# Substitutions in a nanobody against a Kingella kingae YfgM family protein

Target, a YfgM family protein from Kingella kingae: MFDSDITRRSGGGVSLGTENQKAAFFQAQAAQNLANVLLQQKKFDDALAVLNTPVEESFAPVMNEIKGDVLAAQGKTKEAADAYKLALDKLPENSPSRELVQLKAGQL

Starting nanobody, numbered sequentially rather than by an antibody scheme: QLQLVESGGGLVQAGGSLRLSCTASGSTVGMGWFRQGPGKEREFVAYIELLGGSIYYADSVKGRFTISRDNAKNTLYLQMNSLKSEDTAVYYCAALYYYGGLKTVWGKGTRVTVSS

Backbone model:
């Protein structure tokens, strides 16, 4: 996370948002990839901790889907269903991701 | 705490080349370069996401700069070709790593001066 260097207020003509947007994107991408690696290693608590990384709302669906995957692998069916529902609630109706998440939720 | 050590900065004439290096003291999940020119805000240059292998460049350096990594040495490189006076900046290595959460660390920077 690069936000400690970006906390200063921006003025007109200064693009702090550009550095912030790149840092936020890199952080969210790293969180997704690391959580999936930790899940494959069956390090469930570590995966969940990574999935608590603050991310912009546009990343919330994929983060909740992976959280569902981790919870399902733990046998926590109710919590997994809740995580998948949160992912679906934030996906656009025409998103190709919806069918996969619905399938995962149905397999609980 | 993860440590980053940059090297390779210096004075070079426009059109020339430099190679920057950044060695991390441990495992990272992503590494990149940012730069701060005189009187400017720090700006993104290039980034490599290490788990998925994705590579990103700022538009101003595409085609001229190449980011790469030697995984065995935990070392990040930035090959800078066709350097312009606008590339004059302090170049900072940055890394994302996991230690009780995702964390960011910055190097101390290496100065690149491009003369006409």
């Amino acid at each position: 996370m690069f936000d400690s260097d970006i906390t200063r207020r921006s003025g007109g003509g200064v693009s702090l948002g550009t550095e912030n947007q790149k840092a936020a994107f890199f952080q969210a991408q790293a969180a997704q990839n690391l959580a999936n690696v930790l899940l494959q290693q069956k390090k469930f608590d570590d995966a969940l901790a990574v999935l608590n990384t603050p991310v912009e709302e546009s990343f919330a669906p994929v983060m909740n889907e992976i959280k569902g995957d981790v919870l399902a692998a733990q046998g926590k069916t109710k919590e997994a269903a809740d995580a998948y529902k949160l992912a679906l609630d934030k996906l656009p109706e025409n998103s190709p991701s919806r069918e996969l998440v619905q399938l995962k939720a149905g397999q609980l | 705490q993860l440590q980053l050590v940059e090297s390779g900065g210096g004075l070079v004439q426009a059109g020339g080349s430099l190679r920057l290096s950044c060695t991390a003291s441990g495992s990272t999940v992503g590494m990149g370069w940012f730069r701060q020119g005189p009187g400017k805000e720090r700006e993104f240059v290039a980034y490599i996401e290490l788990l998925g292998g994705s590579i990103y460049y700022a538009d101003s350096v595409k085609g001229r700069f190449t980011i790469s990594r030697d995984n065995a040495k935990n070392t990040l490189y930035l090959q800078m070709n066709s350097l312009k006076s606008e590339d004059t900046a302090v170049y900072y290595c940055a890394a994302l790593y996991y230690y009780g959460g995702l964390k960011t660390v910055w190097g101390k920077g290496t100065r690149v001066t491009v003369s006409s």

Every structure and outcome here is computed, and none has been confirmed by experiment.

## Leucine 96 to valine and threonine 104 to tyrosine

In the starting nanobody, Leu96 rests on the target's helical Phe26, and Thr104 lies against its loop residues Met1 and Phe2. The mutant comes out far behind in the prediction. The model cannot place it reliably; valine may be too short or tyrosine too bulky, but the effects cannot be separated.

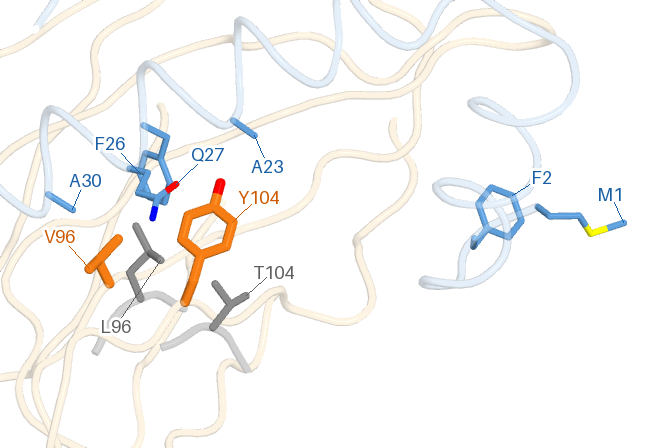
Leucine 96 to valine and threonine 104 to tyrosine near target Met1, Phe2 and Phe26, with old side chains gray, new ones orange and target residues blue. Here and below, any dashes link polar atoms that lie close in one sampled model; a bond that most other predictions lack is treated as absent in the text.

## Tyrosine 47 to leucine

The nanobody's framework residue Tyr47 also contacts target Phe26. With leucine there, predicted binding is much weaker. No dependable pose emerges, which suggests that a branched aliphatic side chain cannot replace a broad aromatic face here.

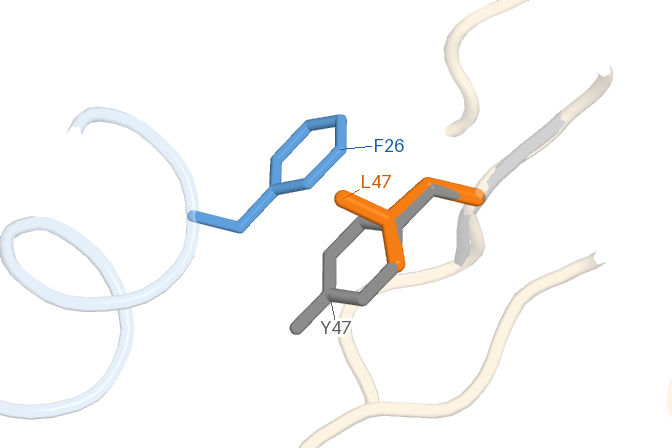
Tyrosine 47 to leucine beside target Phe26, overlaid on the earlier pose.

## Tyrosine 99 to arginine and glycine 100 to arginine

Both positions lie in the nanobody's third binding loop, CDR3, and neither touches the target consistently. The prediction is essentially unchanged. The arginines find no lasting partner either, probably explaining the indifference, although nanobody Glu49 stops touching target Gln29.

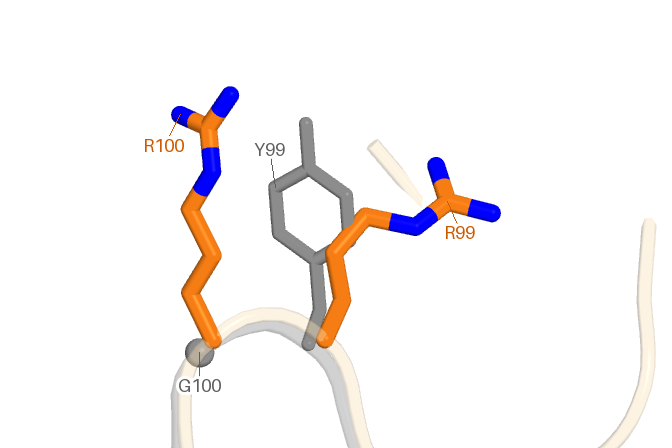
Tyrosine 99 to arginine and glycine 100 to arginine, with no target residue close enough to draw.

## Leucine 51 to alanine

Leu51, in CDR2, leans on Asn33 and Leu34 of a target helix. Shortening it brings a large predicted loss. The complex becomes uncertain, plausibly because a lone methyl group cannot cover the surface that leucine buries.

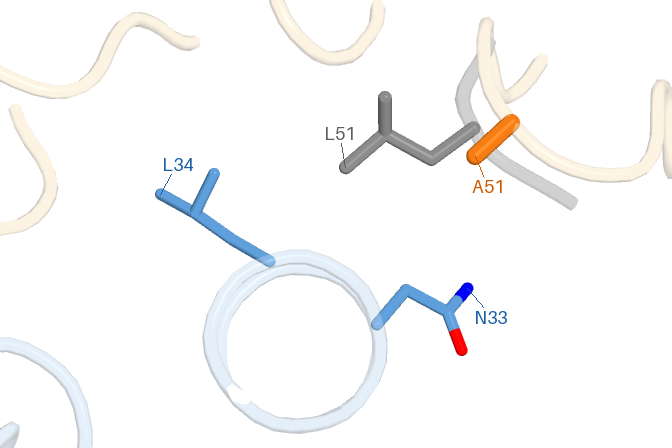
Leucine 51 to alanine near target Asn33 and Leu34, overlaid on the earlier pose.

## Glutamate 49 to glutamine and threonine 104 to leucine

Nanobody Glu49 touches target Gln29 and hydrogen-bonds to Asn33, while nanobody Thr104 meets target Met1 and Phe2. By the model, this mutant is far less likely to bind. It has no trustworthy pose, and either the lost charge or the larger side chain at 104 could be responsible.

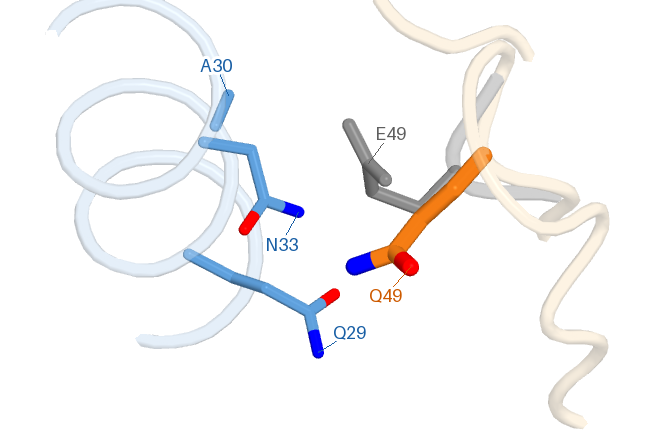
Glutamate 49 to glutamine near target Gln29 and Asn33, overlaid on the earlier pose.

## Leucine 102 to isoleucine

Leu102 in CDR3 sits against the target's helical Gln27, Ala30 and Ala31. The mutant comes out about level, so the starting design remains the running best. Ile102 trades Ala30 for target Thr53 and makes backbone hydrogen bonds to Gln27 and Thr53, while nanobody Arg42 gains a salt bridge to target Glu19. These extra contacts bring no clear advantage.

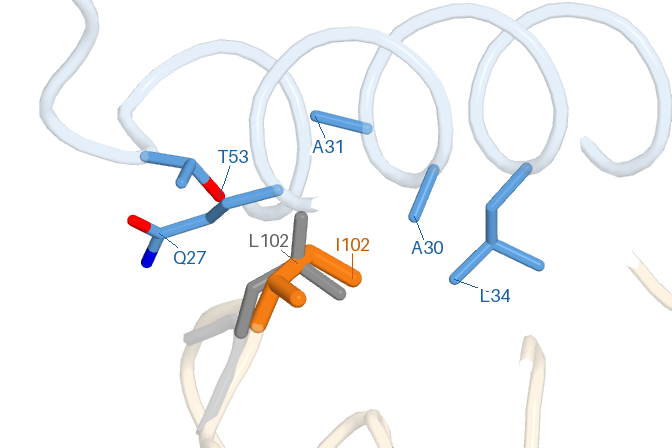
Leucine 102 to isoleucine among target Gln27, Ala30, Ala31 and Thr53, with the old nanobody overlaid on the new pose.

## Glycine 52 to leucine

Gly52 in CDR2 only grazes target Asn33. Leucine gives a predicted gain and enters the running best. It packs against Asn33, likely covering surface that glycine leaves open. Elsewhere, nanobody Tyr98 now touches and hydrogen-bonds to target Asp46, and nanobody Glu49 loses contact with target Gln29.

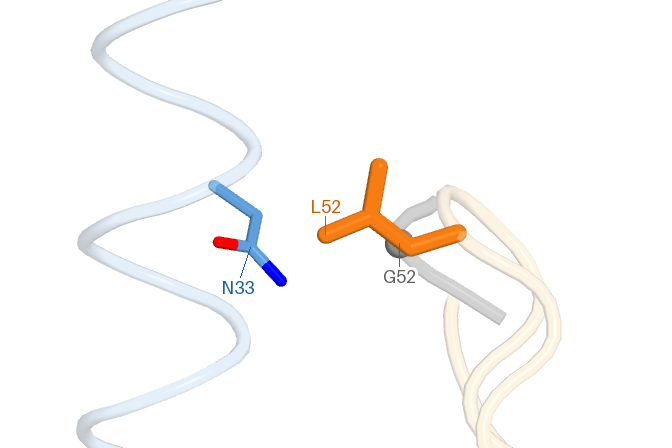
Glycine 52 to leucine beside target Asn33.

## Tyrosine 47 to phenylalanine and tyrosine 56 to isoleucine

Both nanobody tyrosines contact target Phe26, and Tyr56 also meets target Phe25 and hydrogen-bonds to Gln29. Predicted binding is far weaker than for the running best. The model finds no convincing placement. Removing a ring and both hydroxyls probably undermines this aromatic cluster, though the pair cannot show each substitution's share.

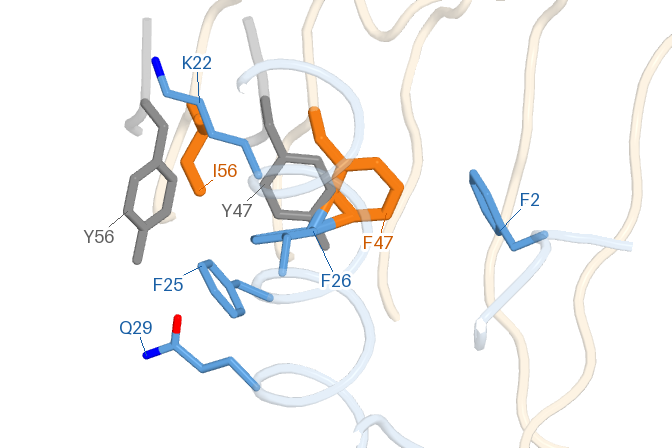
Tyrosine 47 to phenylalanine and tyrosine 56 to isoleucine near target Phe25, Phe26 and Gln29.

## Tyrosine 47 to phenylalanine alone

This substitution removes only the hydroxyl from the nanobody ring beside target Phe26. The mutant falls behind in the prediction, though less than the pair does. Phe47 keeps the contact, but nanobody Tyr56 loses its hydrogen bond to target Gln29, so a polar group at 47 may help organize its neighbors. The milder loss also suggests that Tyr56 matters in itself.

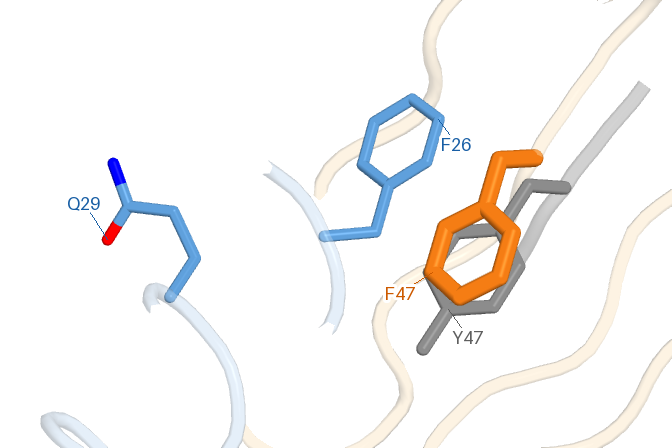
Tyrosine 47 to phenylalanine with target Phe26 and Gln29.

## Glycine 30 to alanine

The nanobody's Gly30, in the CDR1 region, has no persistent target contact. Adding a methyl group causes a large predicted loss. The pose becomes unreliable, which the contacts do not explain; the nanobody may need glycine's small size or backbone freedom here.

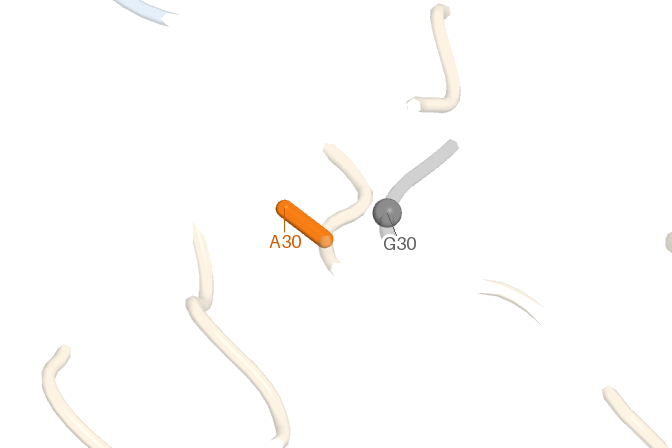
Glycine 30 to alanine, with no target residue near enough to show.

## Tyrosine 98 to phenylalanine

Tyr98 in CDR3 lies against the target's helical Leu34, Asp46 and Val50, hydrogen-bonding to Asp46. The mutant comes out far ahead in the prediction and becomes the running best, keeping Leu52. Phe98 holds the same neighbors without the hydrogen bond, and the pose shifts. A plain ring may settle better into this largely hydrophobic patch, with no hydroxyl to strip of water.

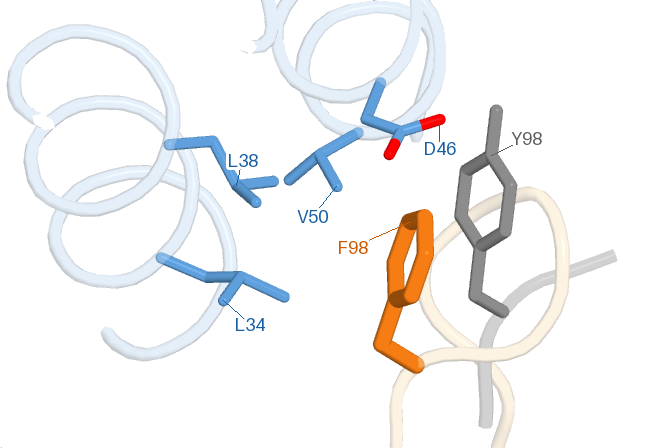
Tyrosine 98 to phenylalanine among target Leu34, Leu38, Asp46 and Val50.

## Tyrosine 47 to tryptophan and threonine 104 to serine

In the running best, Tyr47 contacts target Phe26, and Thr104 now merely brushes target Gln27. Predicted binding is stronger, and both substitutions are carried forward. Trp47 spans target Phe2 and Phe26, while Ser104 skims Met1 and Phe2.

Nanobody Leu96 switches from target Phe26 to Phe2, Trp106 reaches target Met1, and Glu49 regains target Gln29. The larger ring is a tempting explanation, but the smaller serine could also permit this repacking.

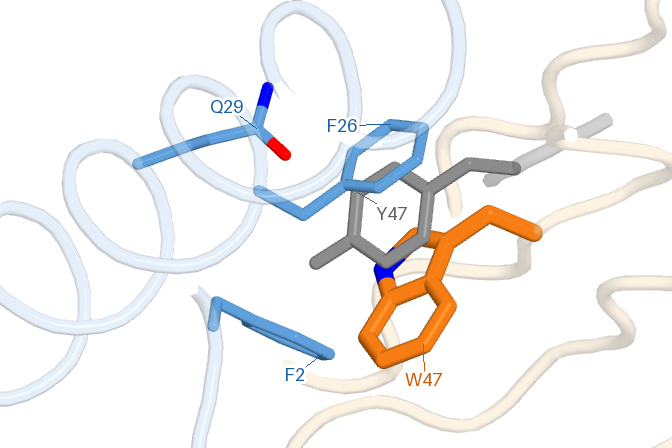
Tyrosine 47 to tryptophan near target Phe2, Phe26 and Gln29.

## Glutamate 49 to serine

Nanobody Glu49 rests on target Gln29 and hydrogen-bonds to Asn33. Serine makes the design much less likely to bind, by the model. No credible pose remains, perhaps because serine lacks the reach and carboxylate to engage Asn33.

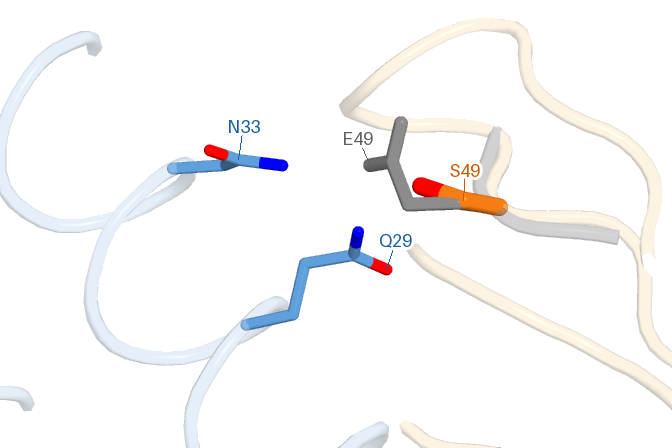
Glutamate 49 to serine near target Gln29 and Asn33, overlaid on the earlier pose.

## Glycine 101 to alanine

Gly101 in CDR3 lightly touches target Ala49 and Val50. Predicted binding hardly moves, and the running best keeps glycine. Ala101 has no stable target contact, and nanobody Trp106 loses target Met1. There appears to be room for a methyl group but nothing to gain from it.

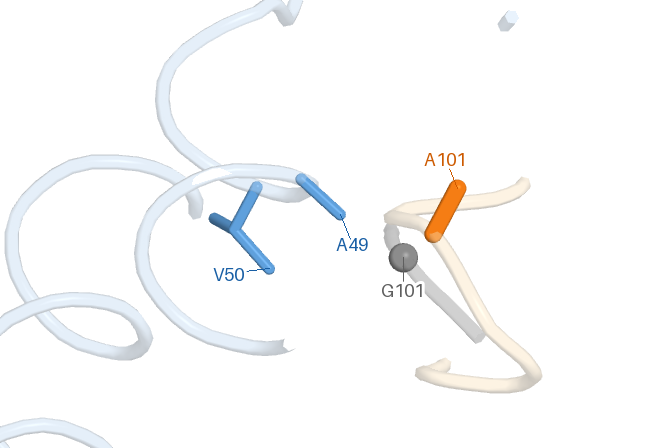
Glycine 101 to alanine near target Ala49 and Val50.

## Leucine 96 to serine

Leu96, early in CDR3, now presses against target Phe2. The result is a large predicted loss. Ser96 instead hydrogen-bonds to target Gln27, and nanobody Ser104 gains a backbone hydrogen bond with target Met1, but Glu49 loses its bond to target Asn33. The new polar contacts apparently cannot repay that loss and the missing hydrophobic packing.

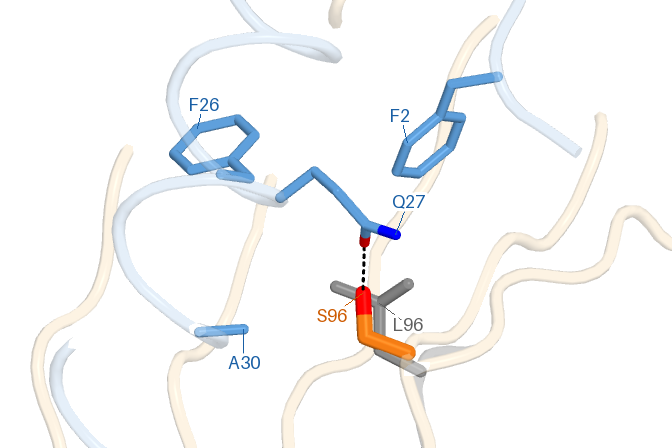
Leucine 96 to serine among target Phe2, Phe26 and Gln27.

## Tryptophan 47 to tyrosine and glutamate 49 to aspartate

Nanobody Trp47 bridges target Phe2 and Phe26, while Glu49 engages target Gln29 and Asn33. The prediction is roughly a tie, so neither substitution is kept. Tyr47 touches only Phe26, and Asp49 retains only the Asn33 hydrogen bond. Those may be the essential contacts, although opposing effects could be cancelling.

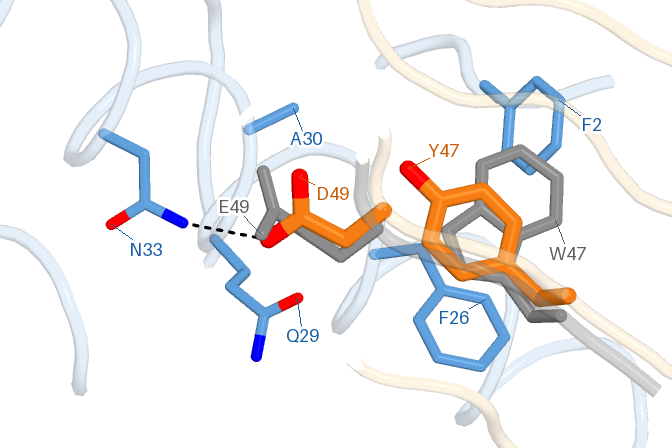
Tryptophan 47 to tyrosine and glutamate 49 to aspartate near target Phe2, Phe26, Gln29 and Asn33.

## The best design and what the predictions favor

The best design combines glycine 52 to leucine, tyrosine 98 to phenylalanine, tyrosine 47 to tryptophan and threonine 104 to serine. It comes out far ahead of the start, with a confidently modelled interface.

Its sequence: QLQLVESGGGLVQAGGSLRLSCTASGSTVGMGWFRQGPGKEREFVAWIELLLGSIYYADSVKGRFTISRDNAKNTLYLQMNSLKSEDTAVYYCAALYFYGGLKSVWGKGTRVTVSS

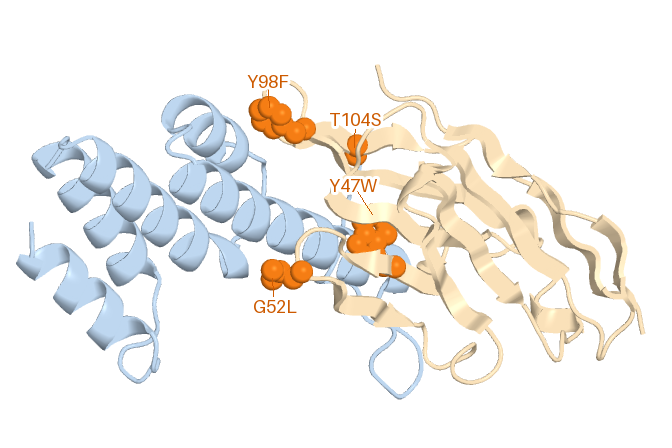
The final complex, with the target pale blue, the nanobody pale orange and side chains that differ from the start as orange spheres.

The predictions favor hydrophobic cover over two target patches. Around target Phe2, Phe25 and Phe26, they prefer tryptophan or tyrosine at nanobody position 47, tyrosine at 56 and leucine at 96. Nanobody Phe34, Phe44 and Trp106 also line this patch but are untested. Around target Asn33, Leu34 and Val50, they prefer leucines at nanobody positions 51 and 52 and phenylalanine at 98. Between the patches, they favor an acidic residue at 49 that hydrogen-bonds to target Asn33.

Nanobody positions 99 to 102 tolerate the substitutions tried, and a small residue looks safest at 104, though that evidence comes only from paired substitutions. By the model, the things to avoid are shrinking the nanobody's Leu51 or Leu96, removing its rings at 47 or 56 or its carboxylate at 49, and adding a side chain at Gly30.